# Tuning an antibody Fv against a bacterial SCP2 domain-containing protein

The target is a bacterial SCP2 domain-containing protein: MPKFPSKEWLDEAVRLTNADPECAIAGKGWKGDFGAVIEAEQGKLDKPFVIHVEPGDCDIKRARVLSDPDDLDELEPVYLARAPYSVWKQLLLGTLDPVEAVLKRRISMRGDLQPLIERMRYKGIADRVFAALKTEFPDGP

The starting Fv, numbered sequentially along each chain: VH: QVQLVQSGAEVKKPGASVKVSCKAFGYTFTMSAIHWVRQAPGQGLEWVGWINPNSGNTNYAQKFQGRVTMTRDTSISTAYMELSRLRSDDTAVYYCARQGLAYYKLGIWGQGTMVTVSS VL: DIQMTQSPSSVSASVGDRVTIACRASESLDAEYNWYQQRPGKAPQLLIYAANLLQSGVPSRFSGSGSGTDFTLTINSLQPEDFATYYCQQLDELLATFGGGTKLEIK

Structure prediction before any mutation:
């Protein structure tokens, strides 16, 4: 069972996303890469976990784990999300609504949100991917 | 190589205005806010304000409201800070600095521009 | 108005010493807390951001800690190039505030 966050978890999440029957439809017309920072929290995550995701033609072309957040400044991703580990965990578990998280500043977002809002009807892909991932959390369930 | 290059030193009389430039190299100018920070001789760092180069939006320290104007020209990747009604206590080195994308931090600084206000 | 109170204002120390510099914010805000080094005649350089993250290229002898309103910078095993002035800073989407600085001098 892959740990969240880890390269193994990320690679499996990408594979499952690209295999989802709605992926190509949801990805149509998508432009822009995505950066994510999972911030460290004492007793849960020792160091920031930094991700860069490149879109392909209606799928995910490449996802990488980066050495530190400064690498995102050099890549200049179109979208950038940063939050503590616990906030990302709550989003994955479905105990925190993504729109509420942005509005209440639980997650820092950069980029034009309109393409993301237009694709909210495809959030079921993320739900199915997470359900199929047998995720191990460092701080337990 | 990412860098910020500022205009040269200025000598002004009280009551005049000064406009300092800050040209960006090696990154997408519109992606990062530019901050202006000054330092009087022998003194600490004092924040003047920031500009978002994409929108042109600004925010200024209360002390400088009504005297400072920050602008930019995106076609030449250059930010400007203009300070009016100069006084002798405006004598300082003025720095520009680039804000990070993922975190609020000032990782890249210009070399500084000395502005001397003397009667 | 937000204030950053930095202490001490100066420190005398020797090469090889361990030095700790403190900074206190007047309010706990949803902000980043950063540390800068400034050598005489030079622009400031970022050392630590988000209280405890080391900027790329900064030696590991520098570390930061703290939360809420109380933050510290620690320099382990001082080197000759570390004799400079150090500033803490609170920075968010709206504004920035610097501490008054700590001058680190050779004993």

All structures and effects described here are a model's predictions and have not been verified by experiment.

## Step 1: Light-chain Y49W

The starting Fv is our first template. Its light-chain framework residue Y49 only grazes target P69 and D70. Edited by Y49W, the Fv is predicted to bind far less strongly. The model cannot place the variant reliably, so no new contacts explain the loss. The larger indole may simply lack room.

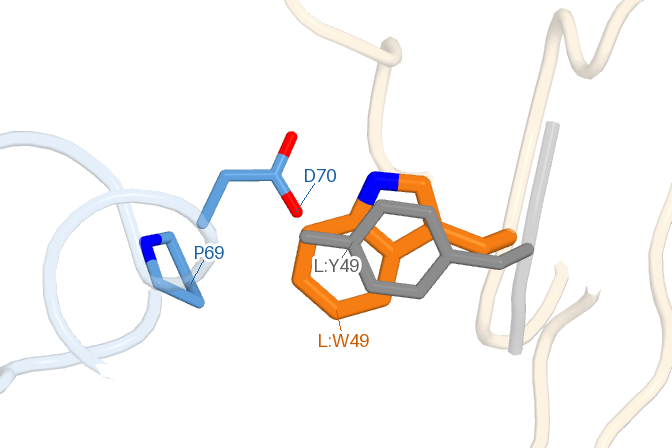
Light-chain Y49W near target P69 and D70, with the old side chain gray, the new one orange and target residues blue. Dashes in these pictures mark polar contacts in a single prediction; the text follows the consensus of the predictions, so the two can differ.

## Step 2: Heavy-chain L101I + light-chain S56D

Heavy-chain L101, in CDR-H3, rests against target D73 and E76 and makes a backbone hydrogen bond to D73. Light-chain S56, in CDR-L2, hydrogen-bonds to target D70 through both backbone and side chain. Introduced together, the changes severely impair predicted binding. No dependable complex emerges. An aspartate could repel D70, and a β-branched isoleucine could strain the loop, but we cannot separate the two.

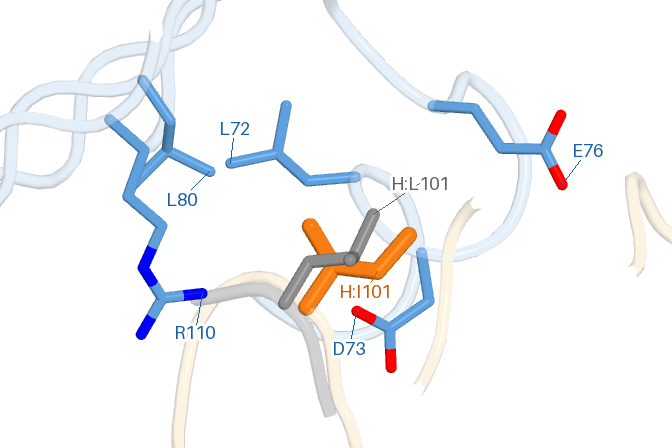
Heavy-chain L101I with target L72, D73, E76, L80 and R110.

## Step 3: Heavy-chain L101K

Here lysine replaces the same leucine, beside target D73 and E76. With this change, the complex is expected to form far less readily. Its geometry is again uncertain. Despite the acidic neighbors, the position seems to depend more on leucine's shape and nonpolar surface than on complementary charge.

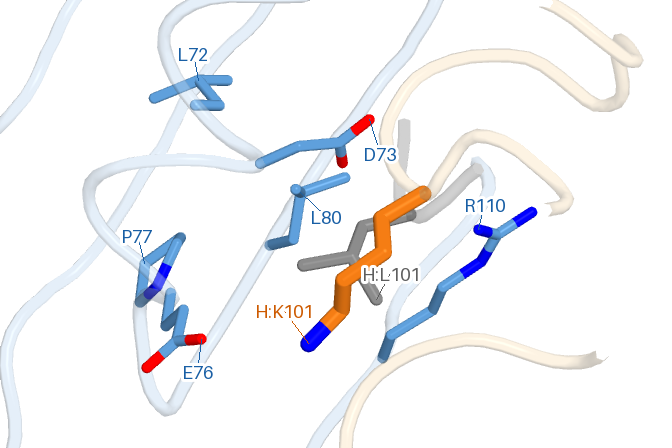
Heavy-chain L101K with target L72, D73, E76, P77, L80 and R110.

## Step 4: Heavy-chain Y103R + light-chain Q55R

Heavy-chain Y103, in CDR-H3, lies across target V37, P69 and R82, while light-chain Q55, in CDR-L2, hydrogen-bonds to target D70. Two arginines here likely make the Fv a far looser binder than the template. The model settles on no clear arrangement. Trading an aromatic ring for a cation beside R82 is a plausible cost, though either change could be responsible.

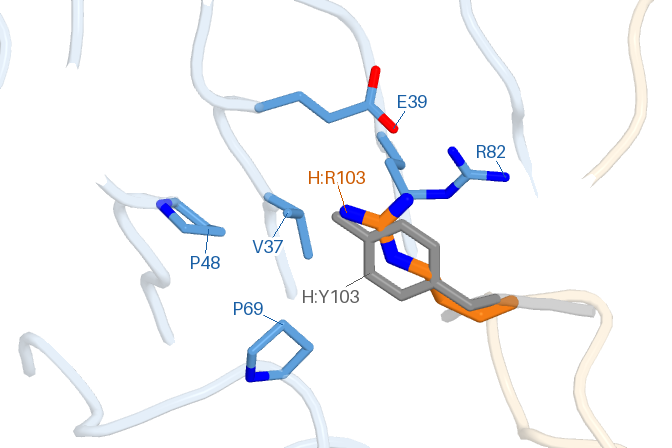
Heavy-chain Y103R, overlaid on the template's pose, with target V37, E39, P48, P69 and R82.

## Step 5: Light-chain E93D

Light-chain E93, in CDR-L3, forms a salt bridge with target R105. For E93D, the model expects binding to hold about level, so the template keeps glutamate. The shorter acid still reaches R105, suggesting some latitude in length. Elsewhere, heavy-chain R98 gains a hydrogen bond to the backbone of target D73, and light-chain S56 loses its backbone bond to target D70.

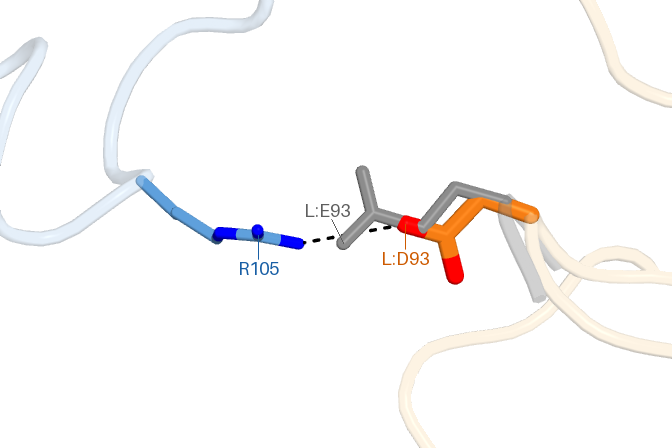
Light-chain E93D with target R105.

## Step 6: Heavy-chain A102Y+Y103V

Heavy-chain A102 touches target L80 and makes backbone hydrogen bonds to D73 and R82. Its CDR-H3 neighbor Y103 covers target V37, P69 and R82. In the double variant, predicted recognition is far poorer than in the template. There is no trustworthy structure to inspect, but tyrosine may overfill the alanine's space, valine may leave the adjacent surface uncovered, or both.

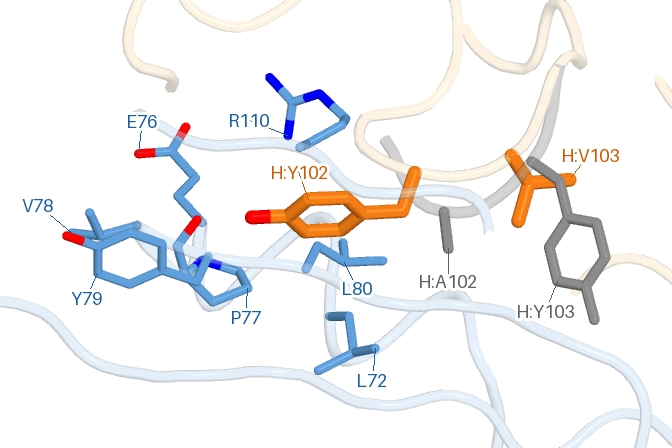
Heavy-chain A102Y+Y103V, overlaid on the template's pose, with target L72, E76, P77, V78, Y79, L80 and R110.

## Step 7: Light-chain E32W+Q55R

Light-chain E32, in CDR-L1, forms a salt bridge with target R82, and light-chain Q55 hydrogen-bonds to target D70. With both replaced, the Fv is predicted to bind much less strongly. The tryptophan leans on R82 without pairing its charge, and the new arginine only brushes D70.

Heavy-chain K105 gains a bridge to target D73 and light-chain Y49 a hydrogen bond to the D70 backbone, while light-chain S56 loses its backbone bond to D70. These gains apparently cannot repay the lost polar contacts.

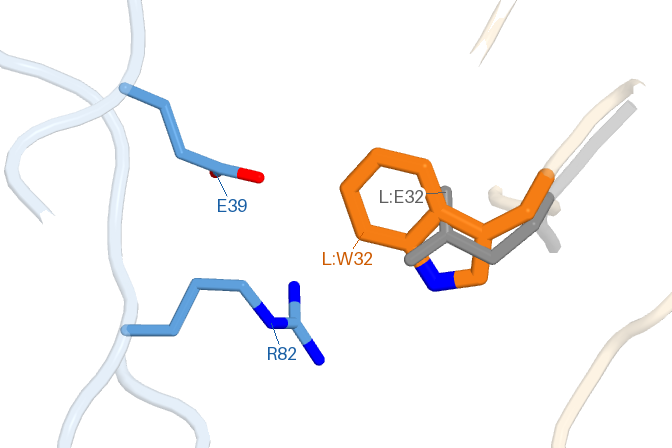
Light-chain E32W with target E39 and R82.

## Step 8: Heavy-chain A33E

Heavy-chain A33, in CDR-H1, has no persistent contact with the target. Introducing glutamate improves predicted binding, and this variant becomes the template. E33 forms a salt bridge with target R110, on a strand. The longer, acidic side chain probably helps by reaching a charge that alanine cannot, at no cost to existing contacts.

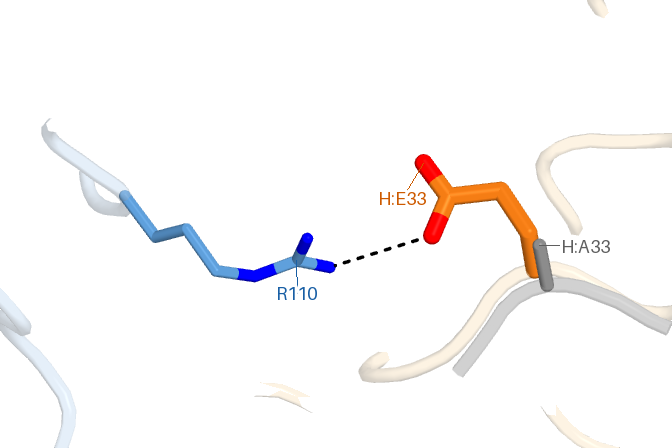
Heavy-chain A33E with target R110.

## Step 9: Heavy-chain M31R

In the new template, heavy-chain M31 of CDR-H1 sits against target E76 and makes a backbone hydrogen bond to R110. With arginine there, the complex is expected to form about as readily, and methionine stays. The arginine still touches E76 and hydrogen-bonds to the backbones of target E76 and P77, while heavy-chain Y103 gains a bond to target E39. The new bonds may only offset the cost of ordering and desolvating an arginine.

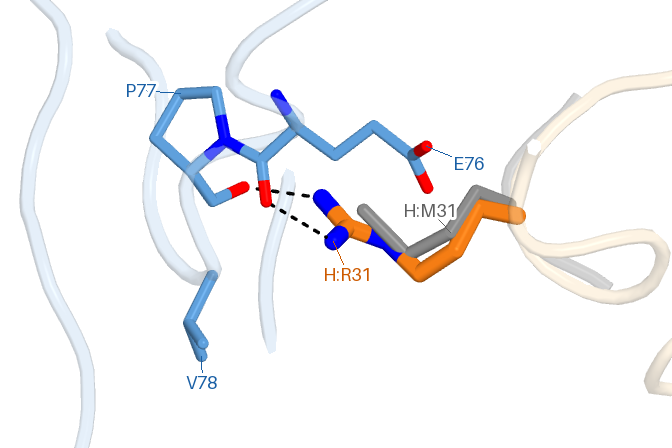
Heavy-chain M31R with target E76, P77 and V78.

## Step 10: Heavy-chain E33T + light-chain L53R

Heavy-chain E33 pairs with target R110, and light-chain L53, in CDR-L2, rests on target P48. These changes likely make the Fv a much looser binder. Light-chain R53 lies against target E39 and forms a salt bridge with it, but heavy-chain T33 has no lasting contact, and heavy-chain Y103 loses target V37. Giving up the R110 bridge probably contributes, given step 8, though the arginine may carry its own cost.

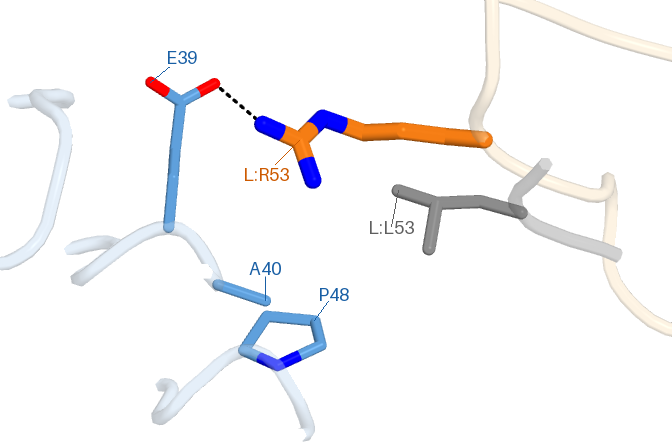
Light-chain L53R with target E39, A40 and P48.

## Step 11: Heavy-chain K105H

Heavy-chain K105, in CDR-H3, bridges both D70 and D73 on a target helix in this template. For K105H, the model expects binding to fall. Histidine keeps only a hydrogen bond to D70. Being shorter and mostly neutral, it presumably serves the two carboxylates less well.

Heavy-chain A102 and light-chain Y49 gain packing against target P69 and D70, respectively. However, hydrogen bonds disappear between heavy-chain M31 and target R110, and between light-chain Q55 and target D70.

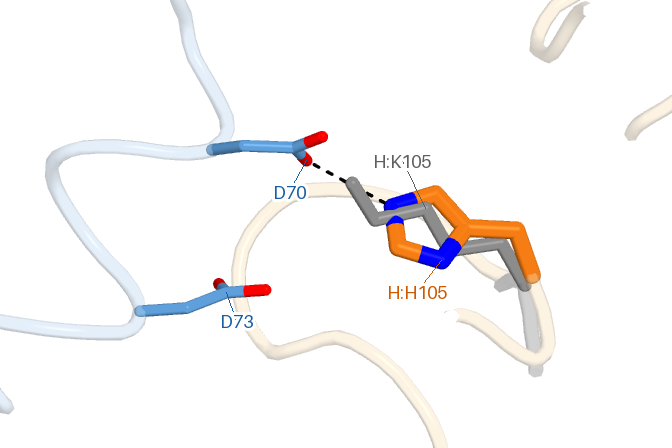
Heavy-chain K105H with target D70 and D73.

## Step 12: Light-chain E32D

This change shortens the CDR-L1 acid paired with target R82 by one methylene. In the E32D variant, predicted recognition improves, and it becomes the template. The salt bridge persists, so the contacts alone do not explain the gain. Aspartate may hold the same pairing with less flexibility to lose.

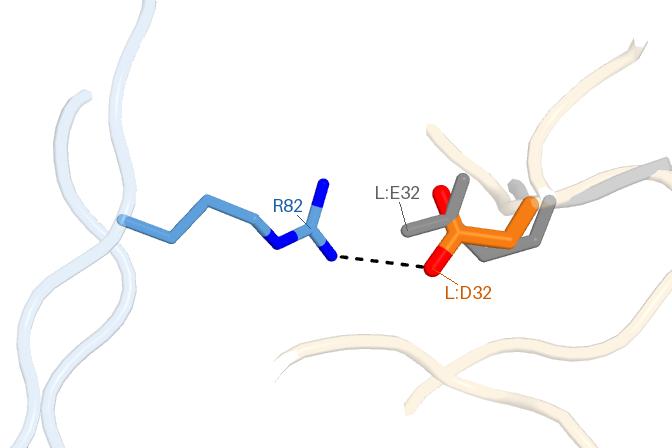
Light-chain E32D with target R82.

## Step 13: Light-chain Q55K

Lysine now replaces the light-chain glutamine that hydrogen-bonds to target D70. So edited, the Fv is predicted to bind about as strongly, and the template keeps glutamine. The lysine lies against D70 and forms a salt bridge with it. Heavy-chain K105 also picks up a bridge to target D73, and heavy-chain R98 bonds to that residue's backbone. Since K105 already pairs with D70, a second cation may add little.

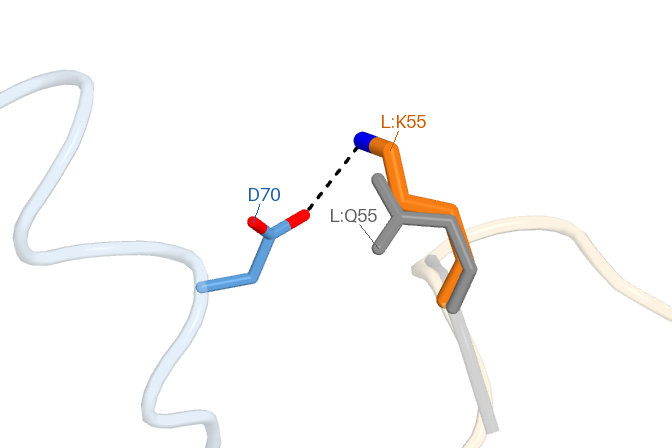
Light-chain Q55K with target D70.

## Step 14: Heavy-chain Y103N

This time the tyrosine over target V37, P69 and R82 is changed alone. Asparagine impairs predicted binding. It makes only glancing contact with P69 and R82 and misses V37. Heavy-chain A102 now touches target P69 and L72, and heavy-chain K105 bridges to target D73, but these contacts seem unable to replace the ring's broad surface.

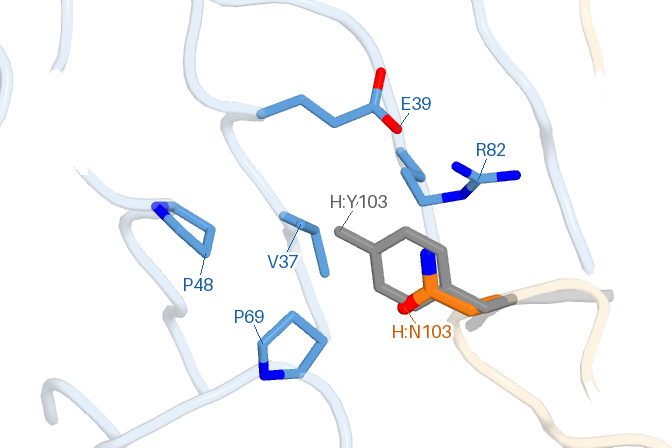
Heavy-chain Y103N with target V37, E39, P48, P69 and R82.

## Step 15: Heavy-chain A102S + light-chain L53M

Heavy-chain A102 meets target L80 and makes backbone bonds to D73 and R82, while light-chain L53 touches target P48. With both changes, the complex is expected to form more readily, and both enter the template. Serine keeps alanine's contacts and adds a hydrogen bond to D73, and methionine stays on P48. The small hydroxyl is an appealing explanation, but neither change is tested alone.

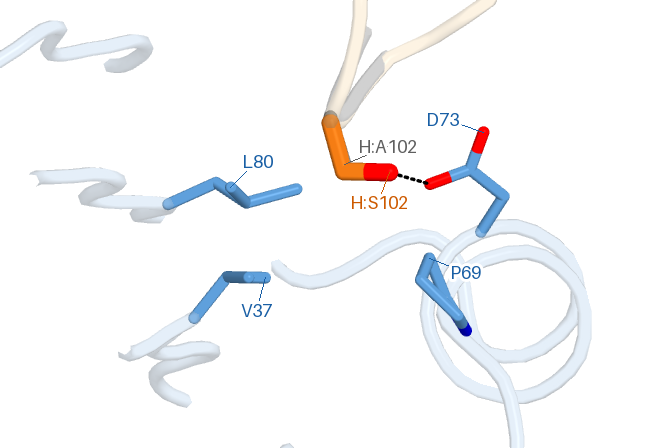
Heavy-chain A102S with target V37, P69, D73 and L80.

## What this target wants from a binder

The best design carries heavy-chain A33E+A102S and light-chain E32D+L53M. Its interface is modelled with confidence, and it is predicted to bind far better than the starting Fv.

Its sequence: VH: QVQLVQSGAEVKKPGASVKVSCKAFGYTFTMSEIHWVRQAPGQGLEWVGWINPNSGNTNYAQKFQGRVTMTRDTSISTAYMELSRLRSDDTAVYYCARQGLSYYKLGIWGQGTMVTVSS VL: DIQMTQSPSSVSASVGDRVTIACRASESLDADYNWYQQRPGKAPQLLIYAANMLQSGVPSRFSGSGSGTDFTLTINSLQPEDFATYYCQQLDELLATFGGGTKLEIK

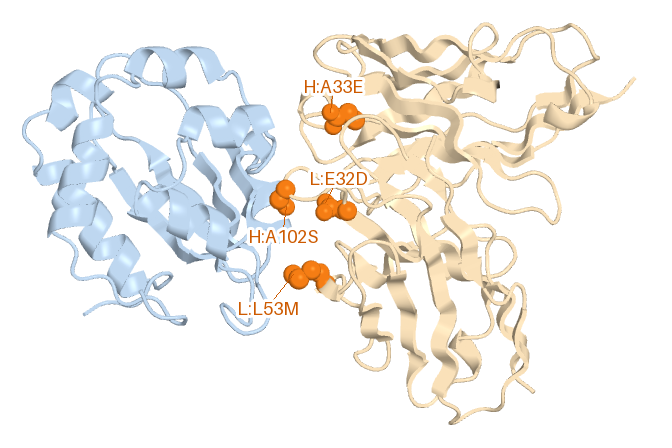
The final complex, with the target pale blue, the Fv pale orange and side chains that differ from the start as orange spheres.

The predictions favor a closely fitted CDR-H3. That means leucine at heavy-chain 101 against target D73 and R110, a small residue at 102 beside target L80, and tyrosine at 103 across target V37, P69 and R82.

Around this core, they favor matched charges. Acids at heavy-chain 33, light-chain 32 and light-chain 93 meet target R110, R82 and R105, respectively, with aspartate preferred at 32 and either acid serving at 93. Heavy-chain K105 and light-chain Q55 engage target D70. Heavy-chain T28 and M31 contact target E76, and a nonpolar side chain at light-chain 53 covers target P48.

The model argues against tryptophan at light-chain 49, lysine at heavy-chain 101, losing the ring at heavy-chain 103, and giving up established salt bridges. Although the site is rich in acids, no variant carrying an added lysine or arginine improves predicted binding.